# Shaping a minibinder against a Coxiella GntR-family regulator

An arginine on a loop of the target, a GntR-family transcriptional regulator from Coxiella, meets the starting binder through charge pairing, hydrogen bonding and aromatic packing at once. Beside it, the target's helices offer hydrophobic side chains bordered by polar and charged ones. All structures and binding outcomes here are computed, and none has been measured experimentally.

Target sequence: MMRWDDKKPIYQQLRDKIVEAIIDGSYVEGEMIPSIRKISTEYQINPLTVSKAYQSLLDDNVIEKRRGLGMLVKAGARQRLLTQEKQYFLKKQWPQIKNKLERLGIDLKELLK

Starting 72-residue minibinder: SELRRIVEEMAREFGLEEEETDVVVMVAQYIDDRDEIRAQAKILFRIFGFSDPEDQERFVEYALRIAREIHQ

Structure prediction before any mutation:
């Protein structure tokens, strides 16, 4: 059963879960992802919300529709997403984590041993 | 029923799978506003892999007809 964070739109959280599944290999490039109907009925998510998440993935060239086959993960999507996630982590999240470690007096080198 | 007839006509015209027609009906059930139905139908049209503007206008009209049958 999916758990939702109240602080983010559900469509963004759904998008993030699909991206995670692509990065970790649960959804493989060239294979189908679940349909809007399947997601909406199985997880009891408003179909408008699911369609909005899927539109965002289409806009970002993460997925594509192939008539007769379904909604598929685009070739190269995993590597592009992984690169984006690494860059976001290193540029936006890591400096804040480092600052917090310094404030708390935690020695990063001791943690990495 | 008239709803079933309209859905079947749309499916034939656009070569839609049952799953896709189900999604159109599901979306139409959630929306009573014509402008909102039009906007969501355009989203679904693109998600289904279509791009022709004249086809889009006809698809939107089907979505509006379906919604009218649901909310009558």
């Amino acid at each position: 059963m999916m758990r939702w964070d109240d602080k983010k739109p559900i469509y963004q959280q759904l998008r993030d879960k699909i991206v995670e599944a692509i990065i970790d290999g649960s959804y493989v490039e060239g294979e189908m992802i679940p349909s809007i109907r399947k997601i909406s009925t199985e997880y009891q998510i408003n179909p408008l919300t699911v369609s909005k998440a899927y539109q965002s993935l289409l806009d970002d060239n993460v997925i594509e529709k192939r008539r007769g086959l379904g909604m598929l993960v685009k070739a190269g999507a995993r590597q592009r997403l992984l690169t984006q996630e690494k860059q976001y982590f290193l540029k936006k999240q890591w400096p804040q984590i480092k600052n917090k470690l310094e404030r708390l007096g935690i020695d990063l080198k001791e943690l990495l041993k | 029923s008239e709803l079933r007839r309209i859905v079947e006509e749309m499916a034939r015209e656009f070569g839609l799978e049952e799953e896709e027609t189900d999604v159109v009906v599901m979306v139409a059930q959630y929306i009573d506003d014509r402008d909102e139905i039009r906007a969501q139908a355009k989203i679904l049209f693109r998600i289904f892999g279509f791009s022709d503007p004249e086809d889009q206008e006809r698809f939107v009209e089907y979505a509006l007809r379906i919604a009218r049958e649901i909310h009558q």

That arginine is target Arg67. It pairs with binder Glu20, lies against binder Phe50, and forms backbone hydrogen bonds with binder Gly15 and Phe48. The binder's second and third helices cover the rest of the site.

Each mutant is compared with the parent, meaning the best design so far. Mutations are always in the binder, and target residues are labelled as such.

## 1. p.Glu19Asp

With p.Glu19Asp, predicted binding to the target gets better. In helix 2, Glu19 hydrogen-bonds to target Ser35 and rests against target Arg37, forming a salt bridge. Aspartate keeps the hydrogen bond and packing, though this model lacks the bridge. Being one carbon shorter, it may hold its negative charge in place with less flexibility to give up. This mutant becomes the parent.

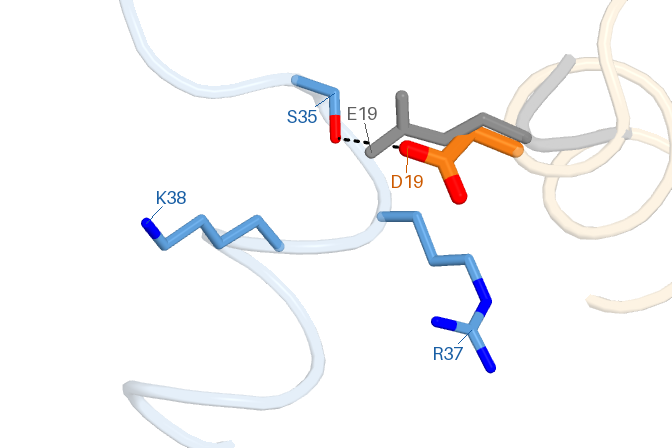
Close-up of p.Glu19Asp, with the old side chain gray, the new one orange, and target Ser35, Arg37 and Lys38 blue. Only one of the repeated predictions is pictured each time, with dashes for its possible hydrogen bonds; the text follows the consensus of the predictions, so the two can differ.

## 2. p.Ile43Arg

Under p.Ile43Arg, the modelled affinity moves downward. Ile43, in helix 3, touches target Gln55. Arginine also reaches target Ser51 and Lys52, while binder Glu17 gains a salt bridge to target Lys65. These additions do not explain the decline, and they show that a broader interface need not be a better one. The parent stays.

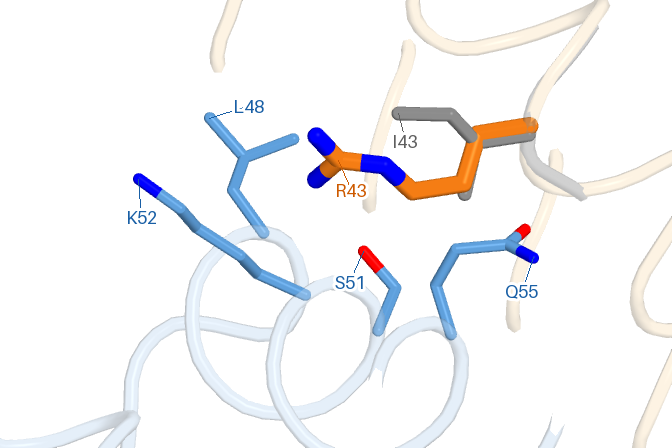
The p.Ile43Arg mutation beside target Leu48, Ser51, Lys52 and Gln55.

## 3. p.Glu36Val

The mutant p.Glu36Val is classified, by prediction, as strongly affinity-reducing. Neither side chain at this helix 3 position keeps a steady contact with the target, so the cause may lie within the binder: valine branches close to the backbone and suits helices less well. Glu36 is retained.

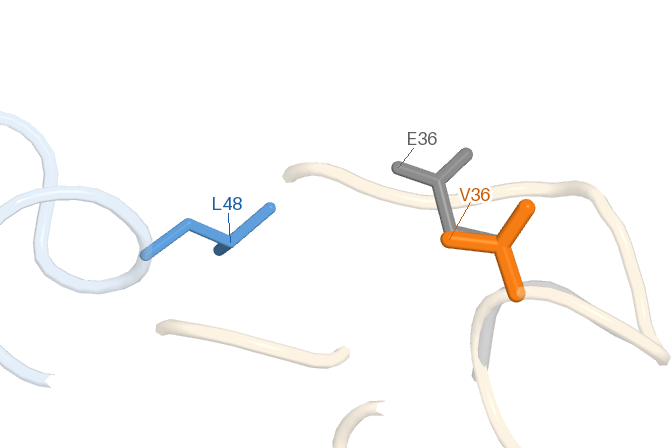
The p.Glu36Val mutation, shown with target Leu48.

## 4. p.Gln40Leu + p.Ile43Phe + p.Arg46Lys

Per the model, p.Gln40Leu + p.Ile43Phe + p.Arg46Lys probably impairs recognition severely. In the parent, these helix 3 residues meet target Leu48, Gln55 and Asp59 respectively, the last through a salt bridge. The mutant cannot be placed reliably and is dropped. A bulky ring or a shorter basic side chain could disturb this face, but their effects cannot be separated here.

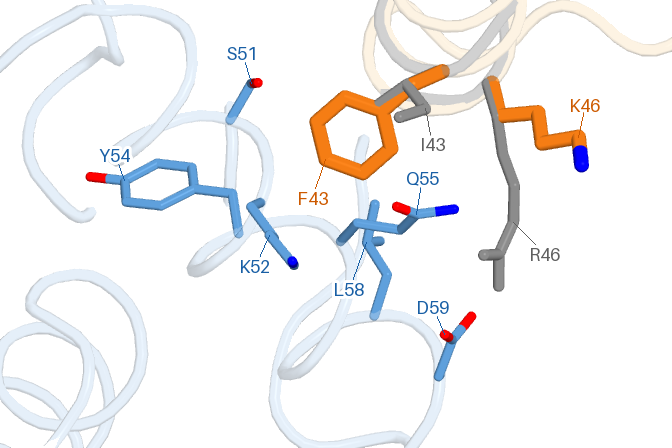
The p.Arg46Lys and p.Ile43Phe mutations laid onto the parent's pose, near target Ser51, Lys52, Gln55 and Asp59.

## 5. p.Glu17Leu

For the effect of p.Glu17Leu on binding, the computed call is very unfavorable. Glu17 sits in a loop and only grazes target Arg67 and Gly68, yet with leucine no convincing complex emerges. An acid may matter near this basic patch even without close contact. The parent keeps Glu17.

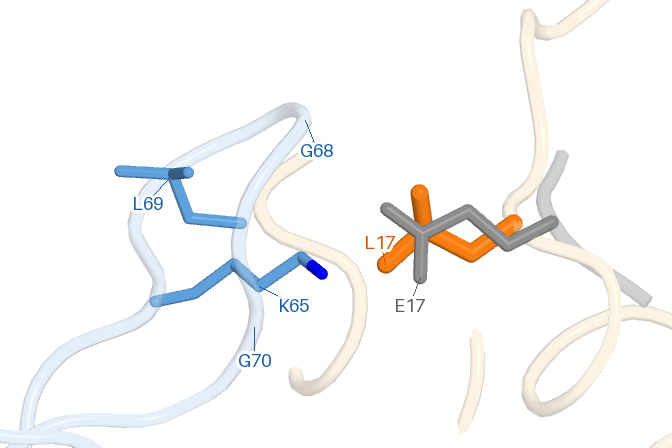
The p.Glu17Leu mutation with target Lys65, Gly68, Leu69 and Gly70.

## 6. p.Asp19Asn

When it comes to p.Asp19Asn, predicted binding gets much worse. Asp19 engages target Ser35 and Arg37, whereas the mutant's placement is uncertain. Asparagine has nearly the same shape and can still hydrogen-bond, so the comparison points to the negative charge as the useful feature. Asp19 stays.

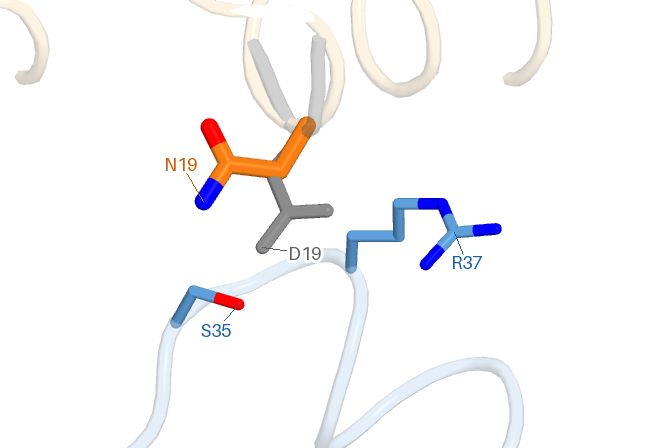
The p.Asp19Asn mutation beside target Ser35 and Arg37.

## 7. p.Asp19Gln + p.Glu20Tyr + p.Tyr30Ser

Under p.Asp19Gln + p.Glu20Tyr + p.Tyr30Ser, expected affinity falls steeply. Helix 2 loses the acid beside target Arg37, the acid bridging target Lys65 and Arg67, and the ring lying on target Asn46 and Pro47. No dependable binding arrangement remains. Lost charge pairing is a plausible contributor, though no mutation is isolated, and the set is discarded.

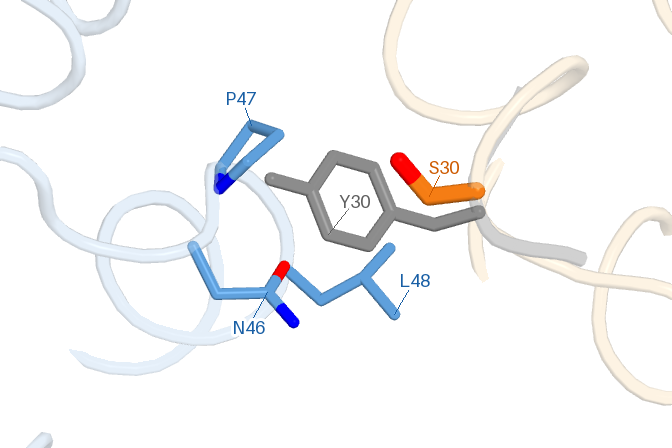
The p.Tyr30Ser mutation laid onto the parent's pose, with target Asn46, Pro47 and Leu48.

## 8. p.Leu44Gln

For p.Leu44Gln, the predicted classification is affinity-reducing. Leu44, in helix 3, brushes target Ile36 and Ser51, while glutamine makes no lasting contact. A polar amide probably supports the local hydrophobic packing less well. Leucine remains.

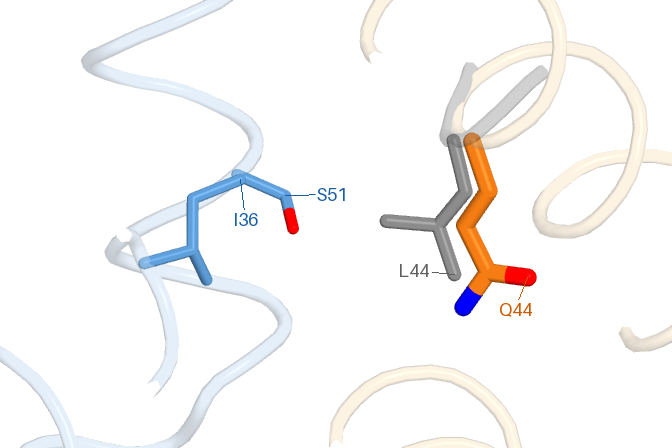
The p.Leu44Gln mutation near target Ile36 and Ser51.

## 9. p.Tyr30Glu

According to the model, p.Tyr30Glu probably enhances recognition of the target. Tyrosine leans on target Asn46 and Pro47. Glutamate instead hydrogen-bonds to that asparagine and packs against target Pro47 and Leu48. It seems to suit this mixed surface, offering a carboxylate to the amide and a carbon stem to the nonpolar neighbors. The mutation is carried forward.

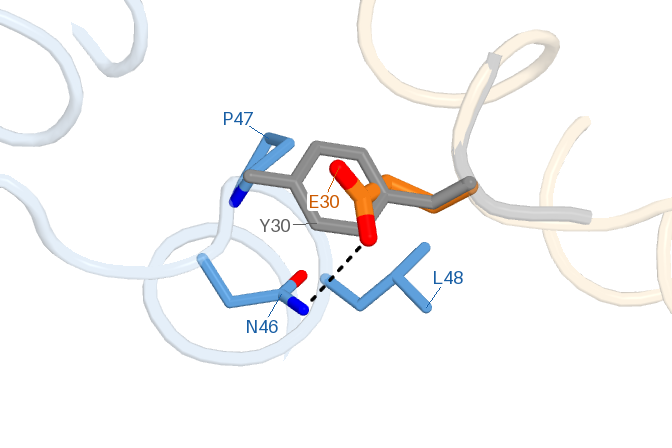
The p.Tyr30Glu mutation beside target Asn46, Pro47 and Leu48.

## 10. p.Asp19Tyr + p.Met26Thr + p.Glu30Asn

On p.Asp19Tyr + p.Met26Thr + p.Glu30Asn, the computed verdict for binding is strongly unfavorable. In this parent, Asp19 does form a salt bridge with target Arg37, Met26 covers target Pro47, and Glu30 bonds to target Asn46. The mutant has no trustworthy docked structure, perhaps because charge and packing along helix 2 are removed together. The parent is unchanged.

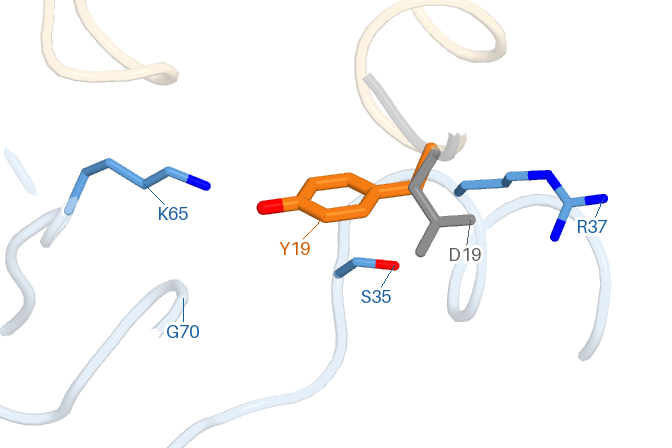
The p.Asp19Tyr mutation laid onto the parent's pose, with target Ser35, Arg37, Lys65 and Gly70.

## 11. p.Glu8Arg + p.Ile31Val + p.Ile43Arg

With p.Glu8Arg + p.Ile31Val + p.Ile43Arg, predicted binding gets better. Position 8, in helix 1, has no stable target contact before or after. Loop residue Val31 preserves isoleucine's contact with target Leu48, and Arg43 again extends from target Gln55 to Ser51 and Lys52.

Arg43 alone is unfavorable in mutant 2, so context appears to matter. Its companion mutations may outweigh a cost, or they or Glu30 may change how it fits. All three mutations enter the parent.

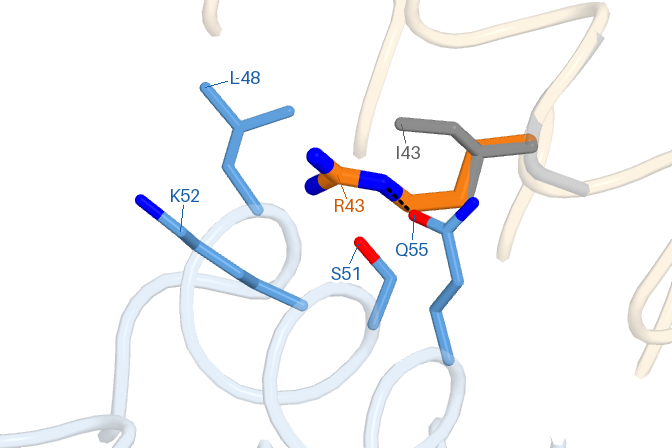
The p.Ile43Arg mutation with target Leu48, Ser51, Lys52 and Gln55.

## 12. p.Thr21Ser

Under p.Thr21Ser, modelled affinity hardly moves. Neither residue at this helix 2 position steadily engages the target, so losing a methyl group seems to cost little. A salt bridge appears between binder Glu17 and target Lys65 without evident benefit. The parent keeps threonine.

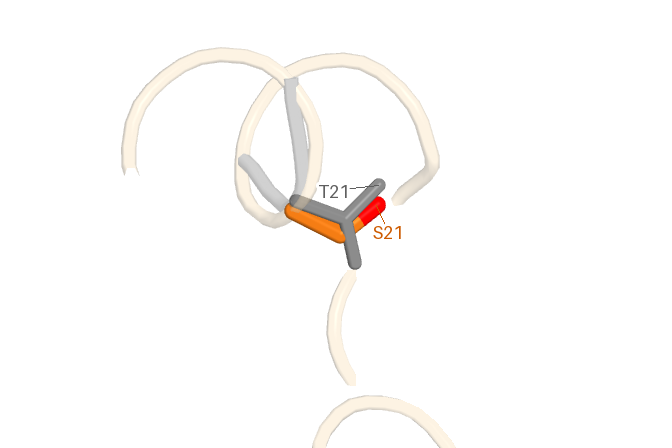
The p.Thr21Ser mutation, with no target residue close enough to draw.

## 13. p.Gln40His

The mutant p.Gln40His is predicted to be affinity-reducing. Both side chains lie against target Leu48, so the contacts leave the difference unexplained. A rigid ring may adapt less readily than flexible glutamine, which is retained.

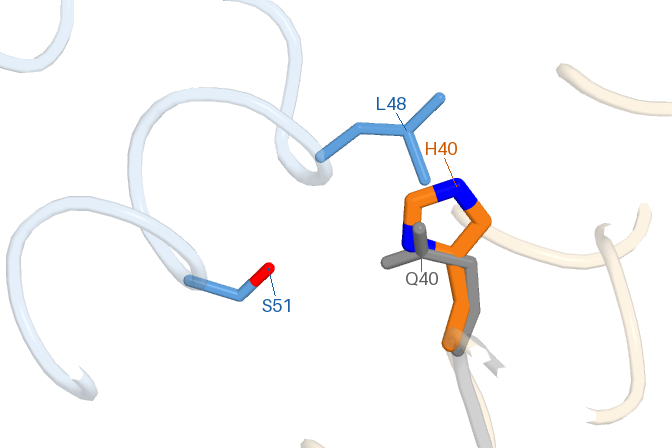
The p.Gln40His mutation beside target Leu48 and Ser51.

## 14. p.Arg34Pro

Per the model, p.Arg34Pro probably leaves recognition intact. Neither residue holds a contact with the target. Proline often breaks helices, but this position is near the start of helix 3, where its missing backbone hydrogen may matter little. The mutation is not adopted.

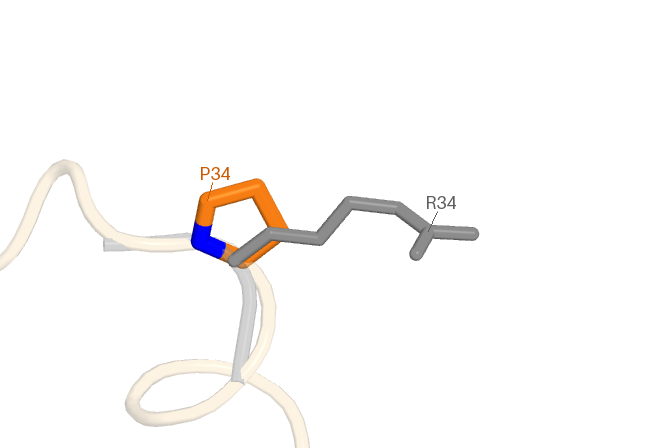
The p.Arg34Pro mutation, with no target residue within drawing range.

## 15. p.Arg43Thr

For p.Arg43Thr, the computed call on binding is very unfavorable. Arginine spans target Ser51, Lys52 and Gln55, while threonine reaches only the glutamine. Isoleucine has similarly limited reach in earlier parents, so threonine's smaller nonpolar surface and weaker helix preference may also contribute. Arg43 stays.

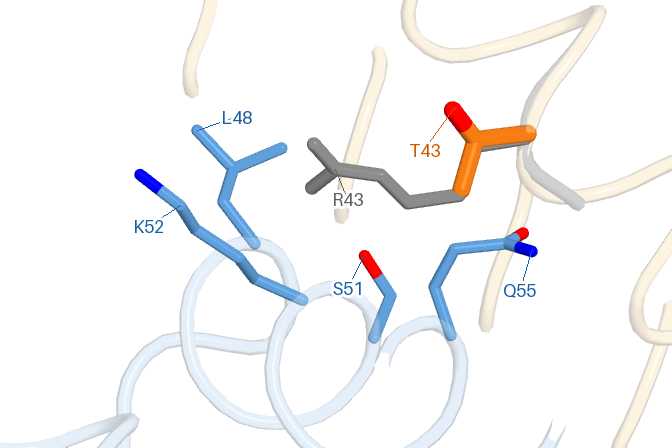
The p.Arg43Thr mutation near target Leu48, Ser51, Lys52 and Gln55.

## 16. p.Arg43Phe

When it comes to p.Arg43Phe, predicted binding gets much worse. Arginine's fit along target Ser51, Lys52 and Gln55 gives way to a complex too uncertain to interpret. Size alone seems insufficient, and a stiff aromatic ring may sit poorly on this polar stretch. The parent stands.

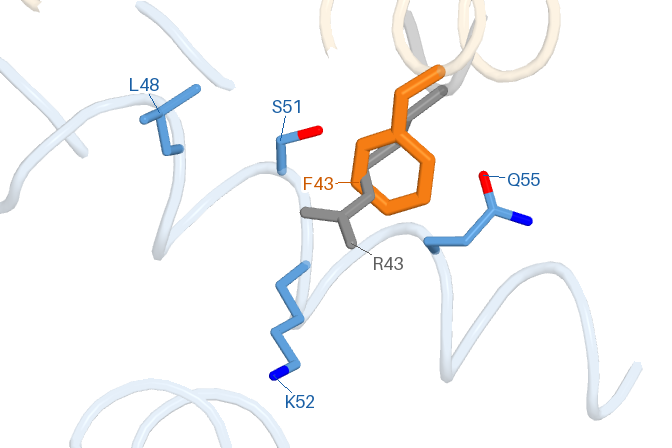
The p.Arg43Phe mutation with target Leu48, Ser51, Lys52 and Gln55.

## 17. p.Asp22Gln + p.Met26Phe + p.Arg46Lys

Under p.Asp22Gln + p.Met26Phe + p.Arg46Lys, expected affinity drops sharply. The mutations neutralize a salt-bridge partner of target Arg37, enlarge the side chain on target Pro47, and shorten the partner of target Asp59. Any of these could contribute, and the model finds no reliable placement. None is kept.

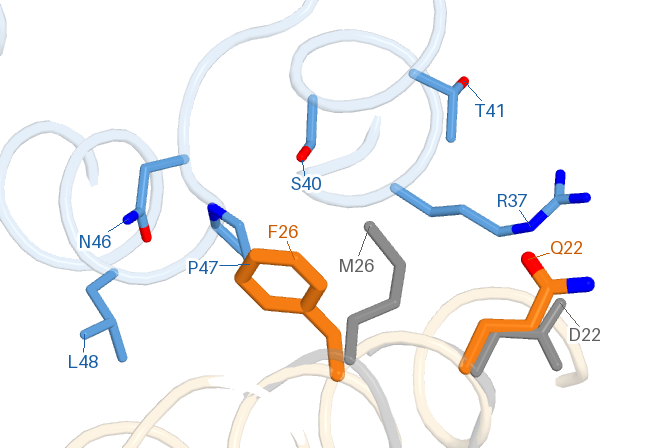
The p.Met26Phe and p.Asp22Gln mutations laid onto the parent's pose, near target Arg37, Ser40, Thr41 and Pro47.

## The final design and what the target favors

The best design is mutant 11, which carries p.Glu8Arg + p.Glu19Asp + p.Tyr30Glu + p.Ile31Val + p.Ile43Arg relative to the start. Its predicted binding is far better than the starting design's, and its interface is modelled with confidence.

Final sequence: SELRRIVREMAREFGLEEDETDVVVMVAQEVDDRDEIRAQAKRLFRIFGFSDPEDQERFVEYALRIAREIHQ

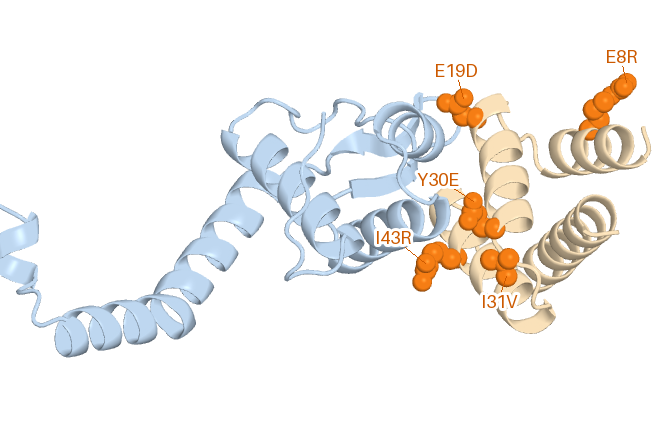
The final complex, with the target pale blue, the binder pale orange, and side chains that differ from the start as orange spheres.

The predictions favor acids facing the target's basic residues: Asp19 and Asp22 at target Arg37, Glu20 at target Lys65 and Arg67, and Glu17 nearby. Single mutations support this at positions 17 and 19, while the case for 20 and 22 rests on contacts and combined mutations. Glutamate is also preferred to tyrosine at position 30, where it hydrogen-bonds to target Asn46.

In the modelled center, nonpolar Val23, Met26, Val27, Val31 and Ile47 cover target Ile36, Pro47, Leu48 and Leu58, while Gly15, Phe48 and Phe50 hold target Arg67 at the edge. Helix 3 does best with flexible Gln40, hydrophobic Leu44 and, in this final background, long Arg43, with Arg46 pairing with target Asp59.

The predictions disfavor neutralizing the acidic patch, placing histidine at 40, or putting threonine or phenylalanine at 43. They also call for care away from the interface, where serine at 21 and proline at 34 are tolerated but valine at 36 is not.